# Editing a nanobody against an FMN reductase-like protein

A loop phenylalanine is the only aromatic residue in this site on an NADPH-dependent FMN reductase-like domain-containing protein from Myxococcota. The rest of the site mixes aliphatic, acidic and small polar residues, spread over loops and helices.

Target sequence: MRVLAIAGSLRATSSNAALLRAASRVAPAGTELTIYDGLGGLPHFTPDLDVEPIPEPVSALRAQIGAVDALAISSPEYAHGMPGSLKNALDWLVSALEPIGKPVLLVSASPGGALHAHAQLLEVLRTMSMQVIDGGAYVFSRAQLDGEGGITAPQVVAALATGFARLAQACAAG

Starting nanobody (VHH): QVQLVESGGGLVQAGGSLRLSCAASGSTSLIRLVGWYRQAPGKQRELVAAIDSEGDTRYADSVKGRFTLSRDNAKNTVYLQMNSLKPEDTAVYYCNVPNIDDYWGQGTQVTVSS

In silico complex, binder last:
Amino acid sequence: MRVLAIAGSLRATSSNAALLRAASRVAPAGTELTIYDGLGGLPHFTPDLDVEPIPEPVSALRAQIGAVDALAISSPEYAHGMPGSLKNALDWLVSALEPIGKPVLLVSASPGGALHAHAQLLEVLRTMSMQVIDGGAYVFSRAQLDGEGGITAPQVVAALATGFARLAQACAAG
Amino acid sequence: QVQLVESGGGLVQAGGSLRLSCAASGSTSLIRLVGWYRQAPGKQRELVAAIDSEGDTRYADSVKGRFTLSRDNAKNTVYLQMNSLKPEDTAVYYCNVPNIDDYWGQGTQVTVSS
């Protein structure tokens, strides 16, 4: 399966980006995982801009979603919510056909456990009519990464392995 | 601001057909994405079908092959053709634009008798 992976952080040293990069080690054989790198380039959503011509970064995001079988999202928690940049991307997708019915794995990870962001993201993704796979919310930081980019937290490794297996099953059933 | 008005519901026997209409008013711009939703008593509202401005469609698995969504851009109207209706299709049907406010009209009742 082809997976577009979105880290809900703009930081180059993001723990959530590192988590998604490590996911290729635990994903089923034949999984092609691509990290979306355009989150910081999206304009602020407004209905006034959601008209032709669509802003090029938005068109590119929608096209990338249309070109894959599934999404994977790893989100931190900022102030008990999802990051504003991630919510902005999701706002641009509400009026798009490409996300509808598409499987999405959500794993939320932060030093504080990301429970609030996770709950908000589940509601948003469900409202967008996606096929949501709840990968859970976890206490996670860069302290659980080794020098080779491997995840040293067994609970997180198991969650990713289980989550990607479920994601593959959802793609096969559709 | 766009206002959407549903019509075409009614009572029909199982195996029958209905055609629902979703008429847009207020804006002169073409609506980009229109979704048909349904809500049965005691259940959550669910997406049934969606159509974009280019005519591309998506359907819920429960209605694929039975329901057909089309649009007439000149009339700003979207149609849901419902064939081979089942009692499980009984619900209030709504049309909505997903990125507009959480305003939902009265909907149109579809009742399928066994």
């Amino acid at each position: 399966m082809r997976v577009l992976a979105i880290a809900g952080s703009l930081r180059a040293t993001s723990s959530n980006a590192a988590l998604l990069r490590a996911a290729s080690r635990v994903a089923p054989a034949g999984t092609e995982l691509t990290i979306y790198d355009g989150l910081g380039g999206l304009p602020h959503f407004t209905p006034d801009l959601d008209v032709e011509p669509i802003p090029e970064p938005v068109s590119a995001l929608r096209a990338q979603i249309g070109a894959v079988d599934a999404l994977a999202i790893s989100s931190p928690e900022y102030a008990h919510g999802m990051p504003g940049s991630l919510k902005n991307a999701l706002d641009w997708l509400v009026s798009a056909l490409e996300p509808i019915g598409k499987p999405v794995l959500l794993v939320s990870a932060s030093p504080g456990g990301a429970l609030h962001a996770h709950a908000q993201l589940l509601e948003v993704l469900r409202t967008m009519s996606m096929q949501v796979i709840d990968g859970g919310a976890y206490v996670f930081s860069r302290a659980q990464l080794d020098g080779e980019g491997g995840i040293t937290a067994p609970q997180v490794v198991a969650a990713l392995a289980t989550g990607f297996a479920r994601l593959a099953q959802a793609c096969a059933a559709g | 601001q766009v206002q959407l008005v549903e019509s075409g519901g009614g009572l029909v026997q199982a195996g029958g057909s209905l055609r629902l209409s979703c008429a847009a008013s207020g804006s002169t711009s073409l609506i980009r994405l229109v979704g048909w939703y349904r809500q049965a008593p005691g259940k959550q509202r669910e997406l049934v079908a969606a159509i974009d401005s280019e005519g591309d469609t998506r359907y819920a698995d429960s209605v694929k092959g039975r329901f057909t969504l089309s649009r007439d851009n000149a009339k700003n109207t979207v149609y849901l053709q419902m064939n081979s209706l089942k009692p499980e299709d009984t619900a209030v049907y709504y049309c909505n634009v997903p990125n507009i406010d959480d305003y939902w009209g009265q909907g149109t009742q579809v009742t399928v008798s066994s």

All structures and binding effects here, however plausible, are predictions rather than measurements. Numbering is sequential along each chain, with no antibody scheme, and both chains have an I100. Each round edits the current lead, meaning the best design so far.

## Round 1: T57S+N99G

Binder T57 in CDR2 grazes target L97, while N99 in CDR3 hydrogen-bonds to target D50 and rests against V94. With both replaced, predicted binding is about the same, and the starting design remains the current lead. S57 still grazes target L97, G99 brushes target V94 and T127, and binder I100 gains contact with V94, which may offset the lost hydrogen bond.

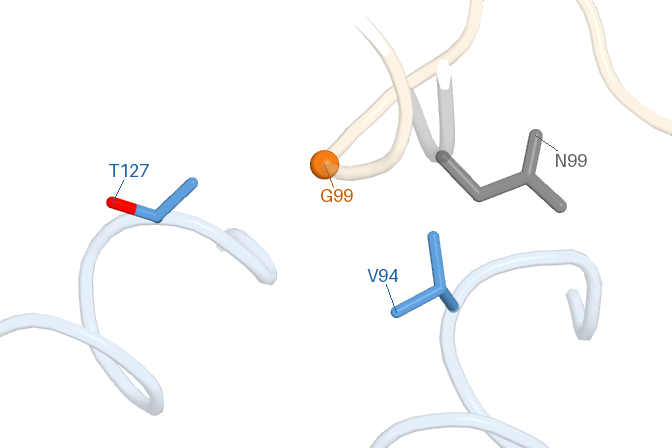
N99G near target V94 and T127, with the old binder laid onto the new pose, the old side chain gray, the new residue orange and the target blue. Throughout, dashed lines are the polar contacts of just the one model drawn; the text follows the consensus of the predictions, so the two can differ.

## Round 2: R58W+N99S

Binder R58 in CDR2 lies against target L97 and I100, and N99 bonds to target D50. The pair of edits is predicted to stabilize the complex and is carried forward. W58 covers target I100 and G101, S99 meets target S95, and binder R32 loses its packing against D50. A broad ring plausibly suits this nonpolar stretch of loop, though neither edit is tested alone.

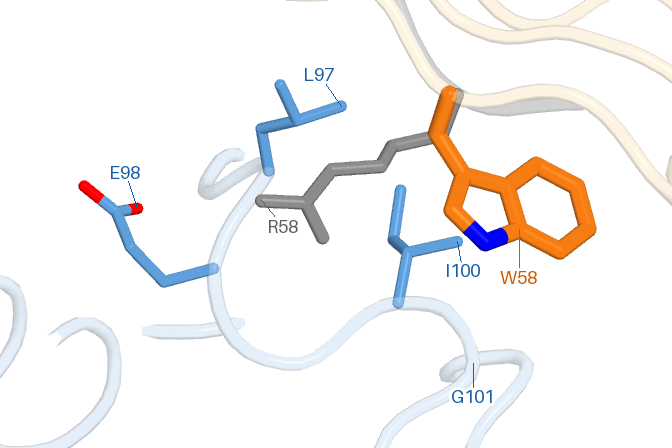
R58W with target L97, E98, I100 and G101.

## Round 3: P98R

In the current lead, CDR3 residue P98 makes only glancing contact with target V94. The modelled interaction gets stronger with arginine, and the edit is kept. R98 hydrogen-bonds to the backbone of target M128 and to S129, while binder I100 gains packing against target D91. The likely reason is that arginine carries hydrogen-bond donors out to partners that proline cannot reach.

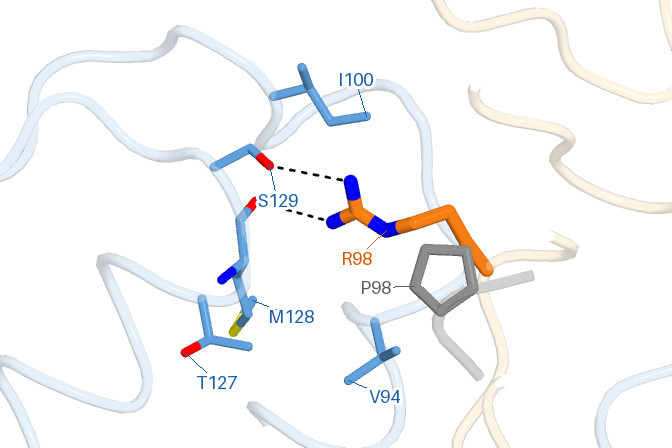
P98R with target V94, I100, T127, M128 and S129.

## Round 4: W58Y+R98P

Binder W58 sits on target I100 and G101, and R98 bonds to target M128 and S129. The variant is a poorer predicted binder and is dropped. Y58 keeps the tryptophan's partners, but P98 only skims target V94. Binder L33, L47 and I100 also lose their packing against target A96, I100 and D91, respectively. The missing arginine bonds are the likelier cause, although the smaller ring may contribute.

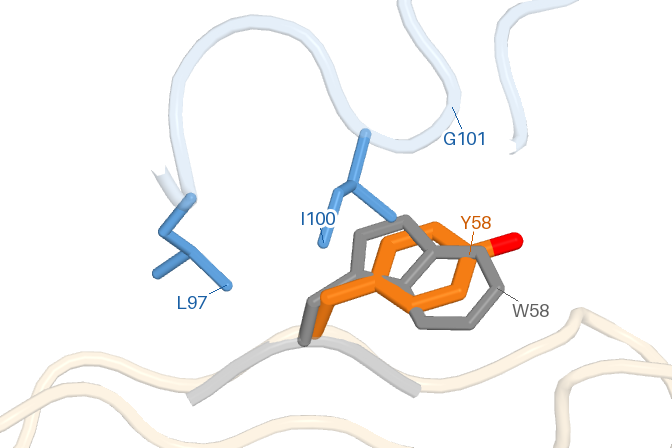
W58Y with target L97, I100 and G101.

## Round 5: R98E+I100M

Both edits fall in CDR3, where R98 reaches target M128 and S129, and I100 nestles against target F45 and D91. Together they are predicted to weaken binding greatly, so the current lead stands. E98 merely brushes target V94, and M100 retains F45 without D91. Target L97 gains contact with binder W58 and loses it with D52. Glutamate is shorter than arginine and lacks its donors, which probably accounts for part of the loss.

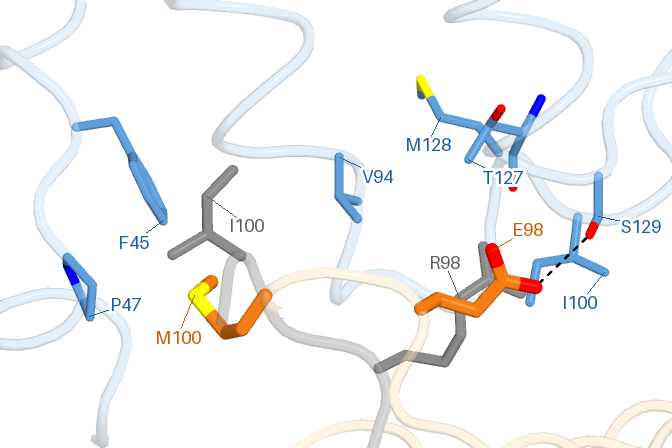
R98E+I100M with target F45, V94, M128, S129 and nearby residues.

## Round 6: R32L+V34I

Binder R32 in CDR1 lies against target D50 and I54 and forms salt bridges with D50 and E52, but it is also near the positive target R62. Binder V34 has no lasting target contact. The calculation favors these edits, and both join the current lead.

L32 fits against target D50, E52 and S95, while I34 stays off the interface. Exposed salt bridges often contribute little because water competes for the charges, so leucine may gain by keeping contact while removing the repulsion from R62. An indirect effect of I34 is also possible.

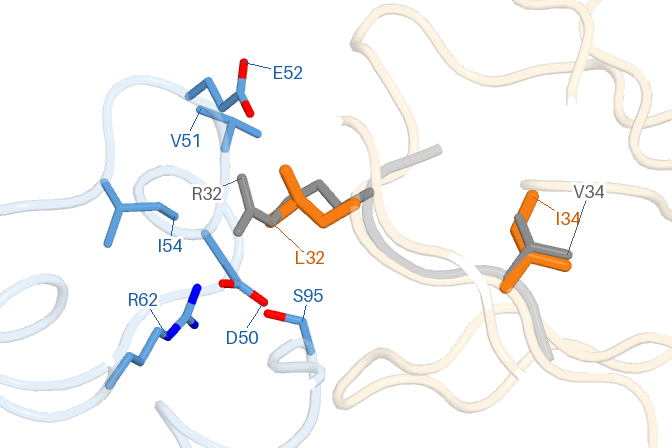
R32L+V34I with target D50, V51, E52, I54, R62 and S95.

## Round 7: D56N

Binder D56 in CDR2 lightly touches target L97. Swapping the acid for its amide leaves the modelled interaction essentially unchanged, and the edit is not kept. N56 makes the same faint contact, suggesting that the charge here matters little.

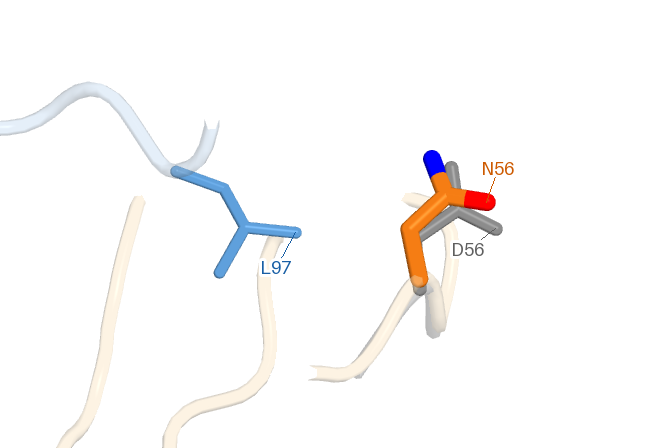
D56N beside target L97.

## Round 8: S29I+I100K

Binder S29 in CDR1 just reaches target V51, and binder I100 rests on target F45 and D91. This combination is predicted to destabilize the complex and is set aside. I29 makes fuller contact with target V51, and binder L32 trades target S95 for V51. K100 keeps F45 but loses D91, despite carrying the opposite charge to that aspartate. Placing a charge beside the phenyl ring without a salt bridge may be the cost.

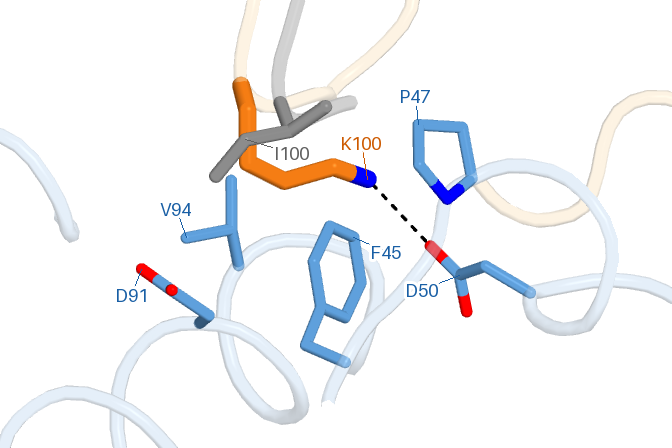
I100K with target F45, P47, D50, D91 and V94.

## Round 9: I34V+W58K+R98P+S99Y

On the binder, I34 has no steady target partner, W58 covers target I100 and G101, R98 bonds to target M128 and S129, and S99 skims target V94. The modelled interaction gets much weaker, and none of the edits is retained.

K58 hydrogen-bonds to the backbone of target L97, E98 and I100, and Y99 lies against target F45, D50 and S95, bonding to D50. However, P98 offers only packing against target V94, and CDR1 loses contact with target E52, S95 and A96. The new bonds apparently cannot make up for what is removed, though no single edit can be blamed.

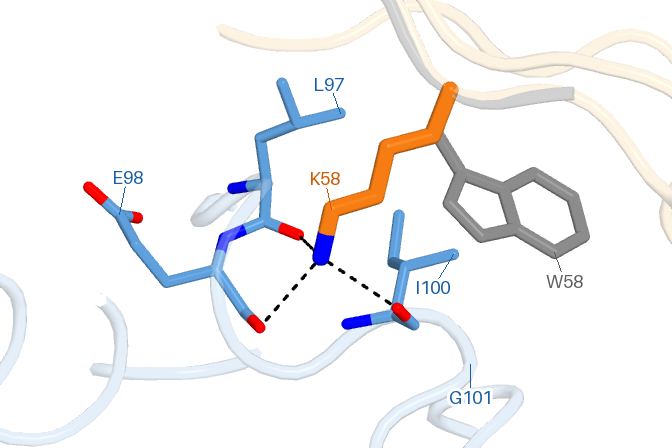
W58K with target L97, E98, I100 and G101.

## Round 10: S29K+D56N

Binder S29 and D56 sit at the fringe, brushing target V51 and L97, respectively. The calculation has no clear preference, so the current lead is unchanged. K29 settles against V51, and N56 still only brushes L97. Extra contact at this edge seems to be worth little.

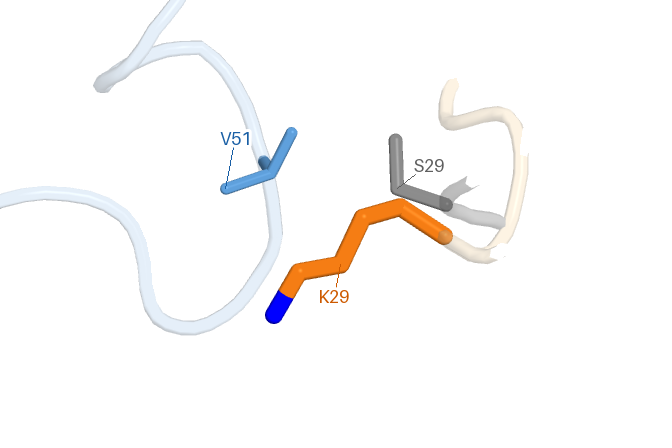
S29K beside target V51.

## Round 11: R98Y+I100F

Aromatic rings replace binder R98, which bonds to target M128 and S129, and binder I100, which contacts target F45 and D91. The result is a far poorer predicted binder and is discarded. Y98 only grazes target V94 and S95, and F100 leans on V94 instead of F45 and D91. Rigid rings may be unable to follow the paths of the side chains they replace.

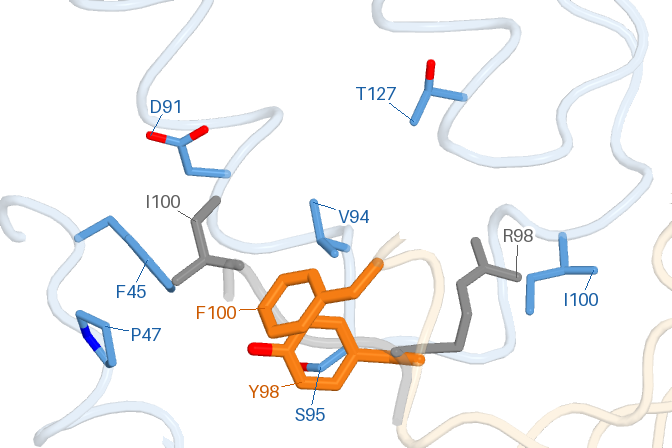
R98Y+I100F with target F45, D91, V94, S95 and nearby residues.

## Round 12: R98P

Binder R98, the partner of target M128 and S129, returns to the starting proline with no other change. The edit is strongly disfavored by the calculation, and arginine stays. P98 scarcely reaches target V94, binder I100 comes away from target F45 and D91, and binder L32 leaves target S95. Beyond making its own bonds, arginine therefore seems to help seat other parts of the interface.

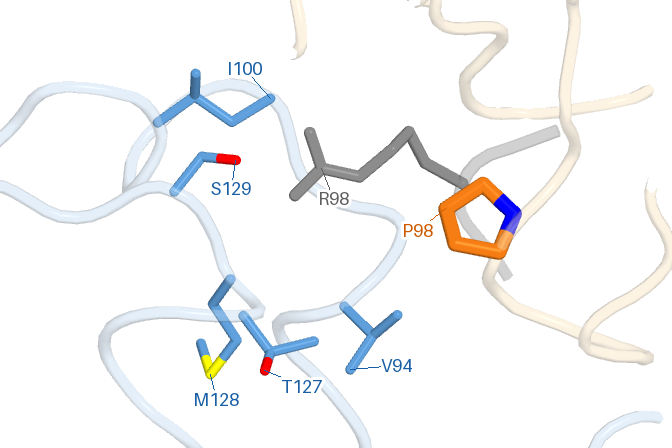
R98P with target V94, I100, T127, M128 and S129.

## Round 13: D56G

This edit removes the side chain of binder D56, which has marginal contact with target L97. Predicted binding holds about level, and the current lead stands. G56 remains at the edge of L97, and binder L32 picks up target V51. With aspartate, asparagine and glycine behaving alike, the position appears tolerant.

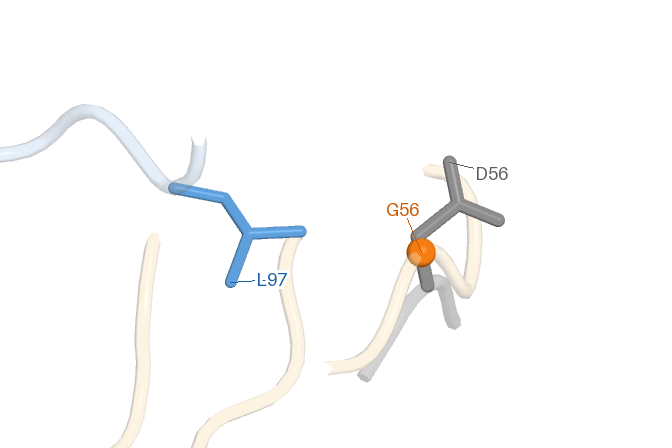
D56G beside target L97.

## Round 14: I100R

Binder I100 is tucked against target F45 and D91. Arginine in its place is predicted to weaken binding and is not adopted. R100 finds no lasting partner, and binder D52 loses contact with target L97. As with lysine, the nearby target D91 yields no salt bridge, so the spot seems better suited to a compact nonpolar side chain.

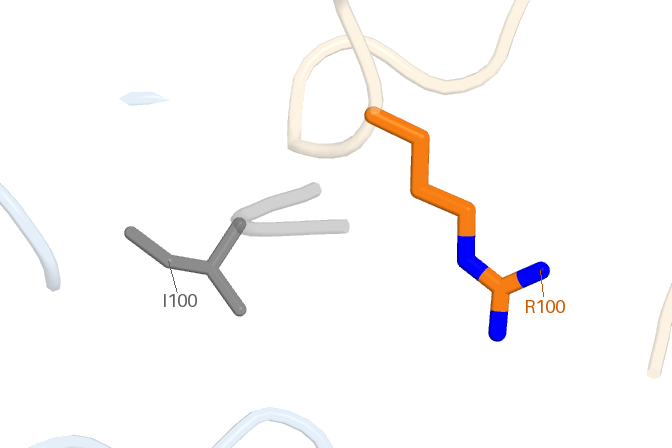
I100R with the old binder laid onto the new pose and no target residue close enough to be drawn.

## Round 15: D52H+R98Q

Binder D52 in CDR2 rests against target L97, and R98 bonds to target M128 and S129. The edits are predicted to destabilize the complex severely, and both are dropped. H52 only skims target E52 and S95, and Q98 skims target V94, S95 and I100. Binder W58 gains a hydrogen bond to the backbone of target I100, while binder L32 loses S95. Glutamine can donate hydrogen bonds but probably lacks arginine's reach, and the histidine may add its own penalty.

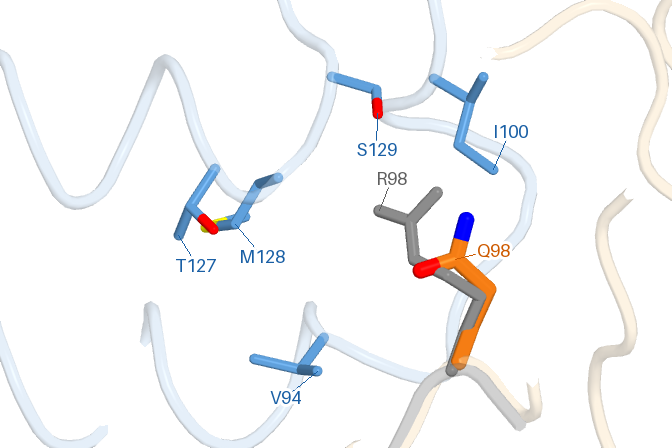
R98Q with target V94, I100, T127, M128 and S129.

## Round 16: T57S

Binder T57 has only a faint contact with target L97. Serine makes neither a better nor a poorer predicted binder, so threonine remains. S57 touches L97 just as lightly, which suggests that the threonine methyl group does little at the interface.

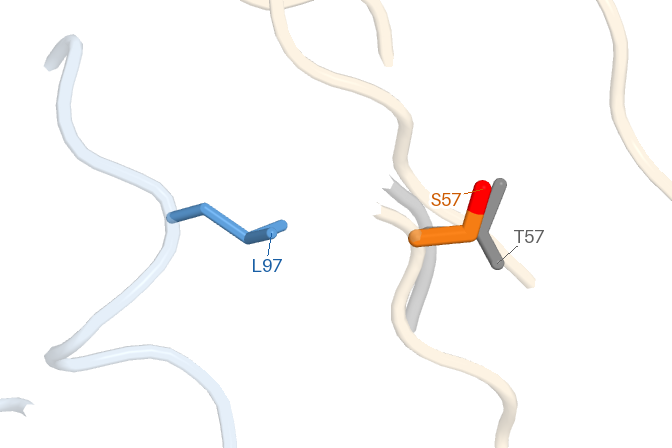
T57S beside target L97.

## Round 17: S29K+E54K+D56N+D102G

Binder S29 and D56 graze target V51 and L97, respectively. Binder E54 in CDR2 sits near the likewise negative target E52, and D102 in CDR3 has no steady target contact. The set is predicted to strengthen binding and becomes the current lead.

K29, K54 and N56 lightly touch target V51, E52 and L97, respectively, G102 stays clear, and binder L32 gains V51. Since S29K+D56N makes no clear difference in round 10, the gain probably involves E54K, D102G or both. Relief of repulsion near the target's acidic loop is plausible, but the direct contacts explain little.

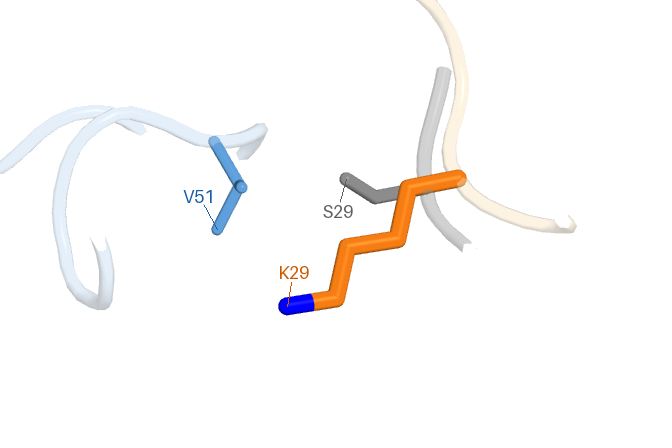
S29K beside target V51.

## The resulting design: S29K+R32L+V34I+E54K+D56N+R58W+P98R+N99S+D102G

The design from round 17 is the best overall. It is a far better predicted binder than the start, and its interface is modelled with confidence.

Final sequence: QVQLVESGGGLVQAGGSLRLSCAASGSTKLILLIGWYRQAPGKQRELVAAIDSKGNTWYADSVKGRFTLSRDNAKNTVYLQMNSLKPEDTAVYYCNVRSIDGYWGQGTQVTVSS

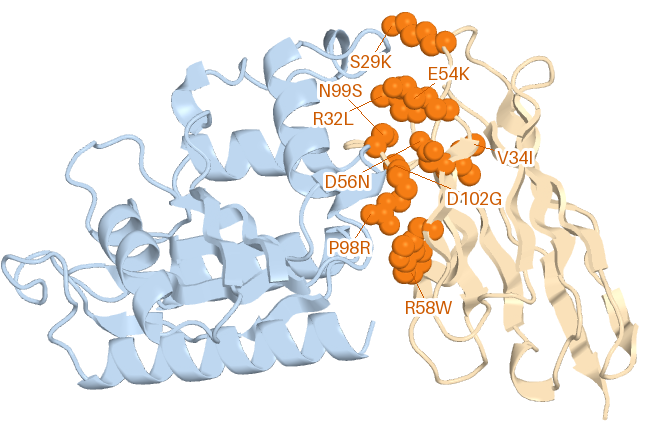
The whole final complex, with the target pale blue, the binder pale orange and the side chains that differ from the start as orange spheres.

## What this target wants from a binder

The predictions most clearly favor arginine at binder position 98, where it reaches the backbone of target M128 and also bonds to S129. Every variant that replaces it fares worse, although only proline is tested alone. At binder position 100 they favor isoleucine against target F45 and D91. Arginine there is disfavored, as are the combinations containing lysine, methionine or phenylalanine.

The rest of the favored interface relies on close packing. Binder W58 supplies a large ring over target I100 and G101, and L32 lies along target D50, V51, E52 and S95, though each arrives with a second edit. Among the unchanged binder residues, L33 covers target S95 to L97, framework L47 meets target I100, and D52 meets target L97. Less negative charge on the binder may also help, particularly near target E52.

The calculations are largely indifferent to the edits tried at binder positions 56 and 57. They argue against adding a positive charge merely because a target acid is nearby, and against giving up the contacts of binder R98 and I100 for new hydrogen bonds elsewhere.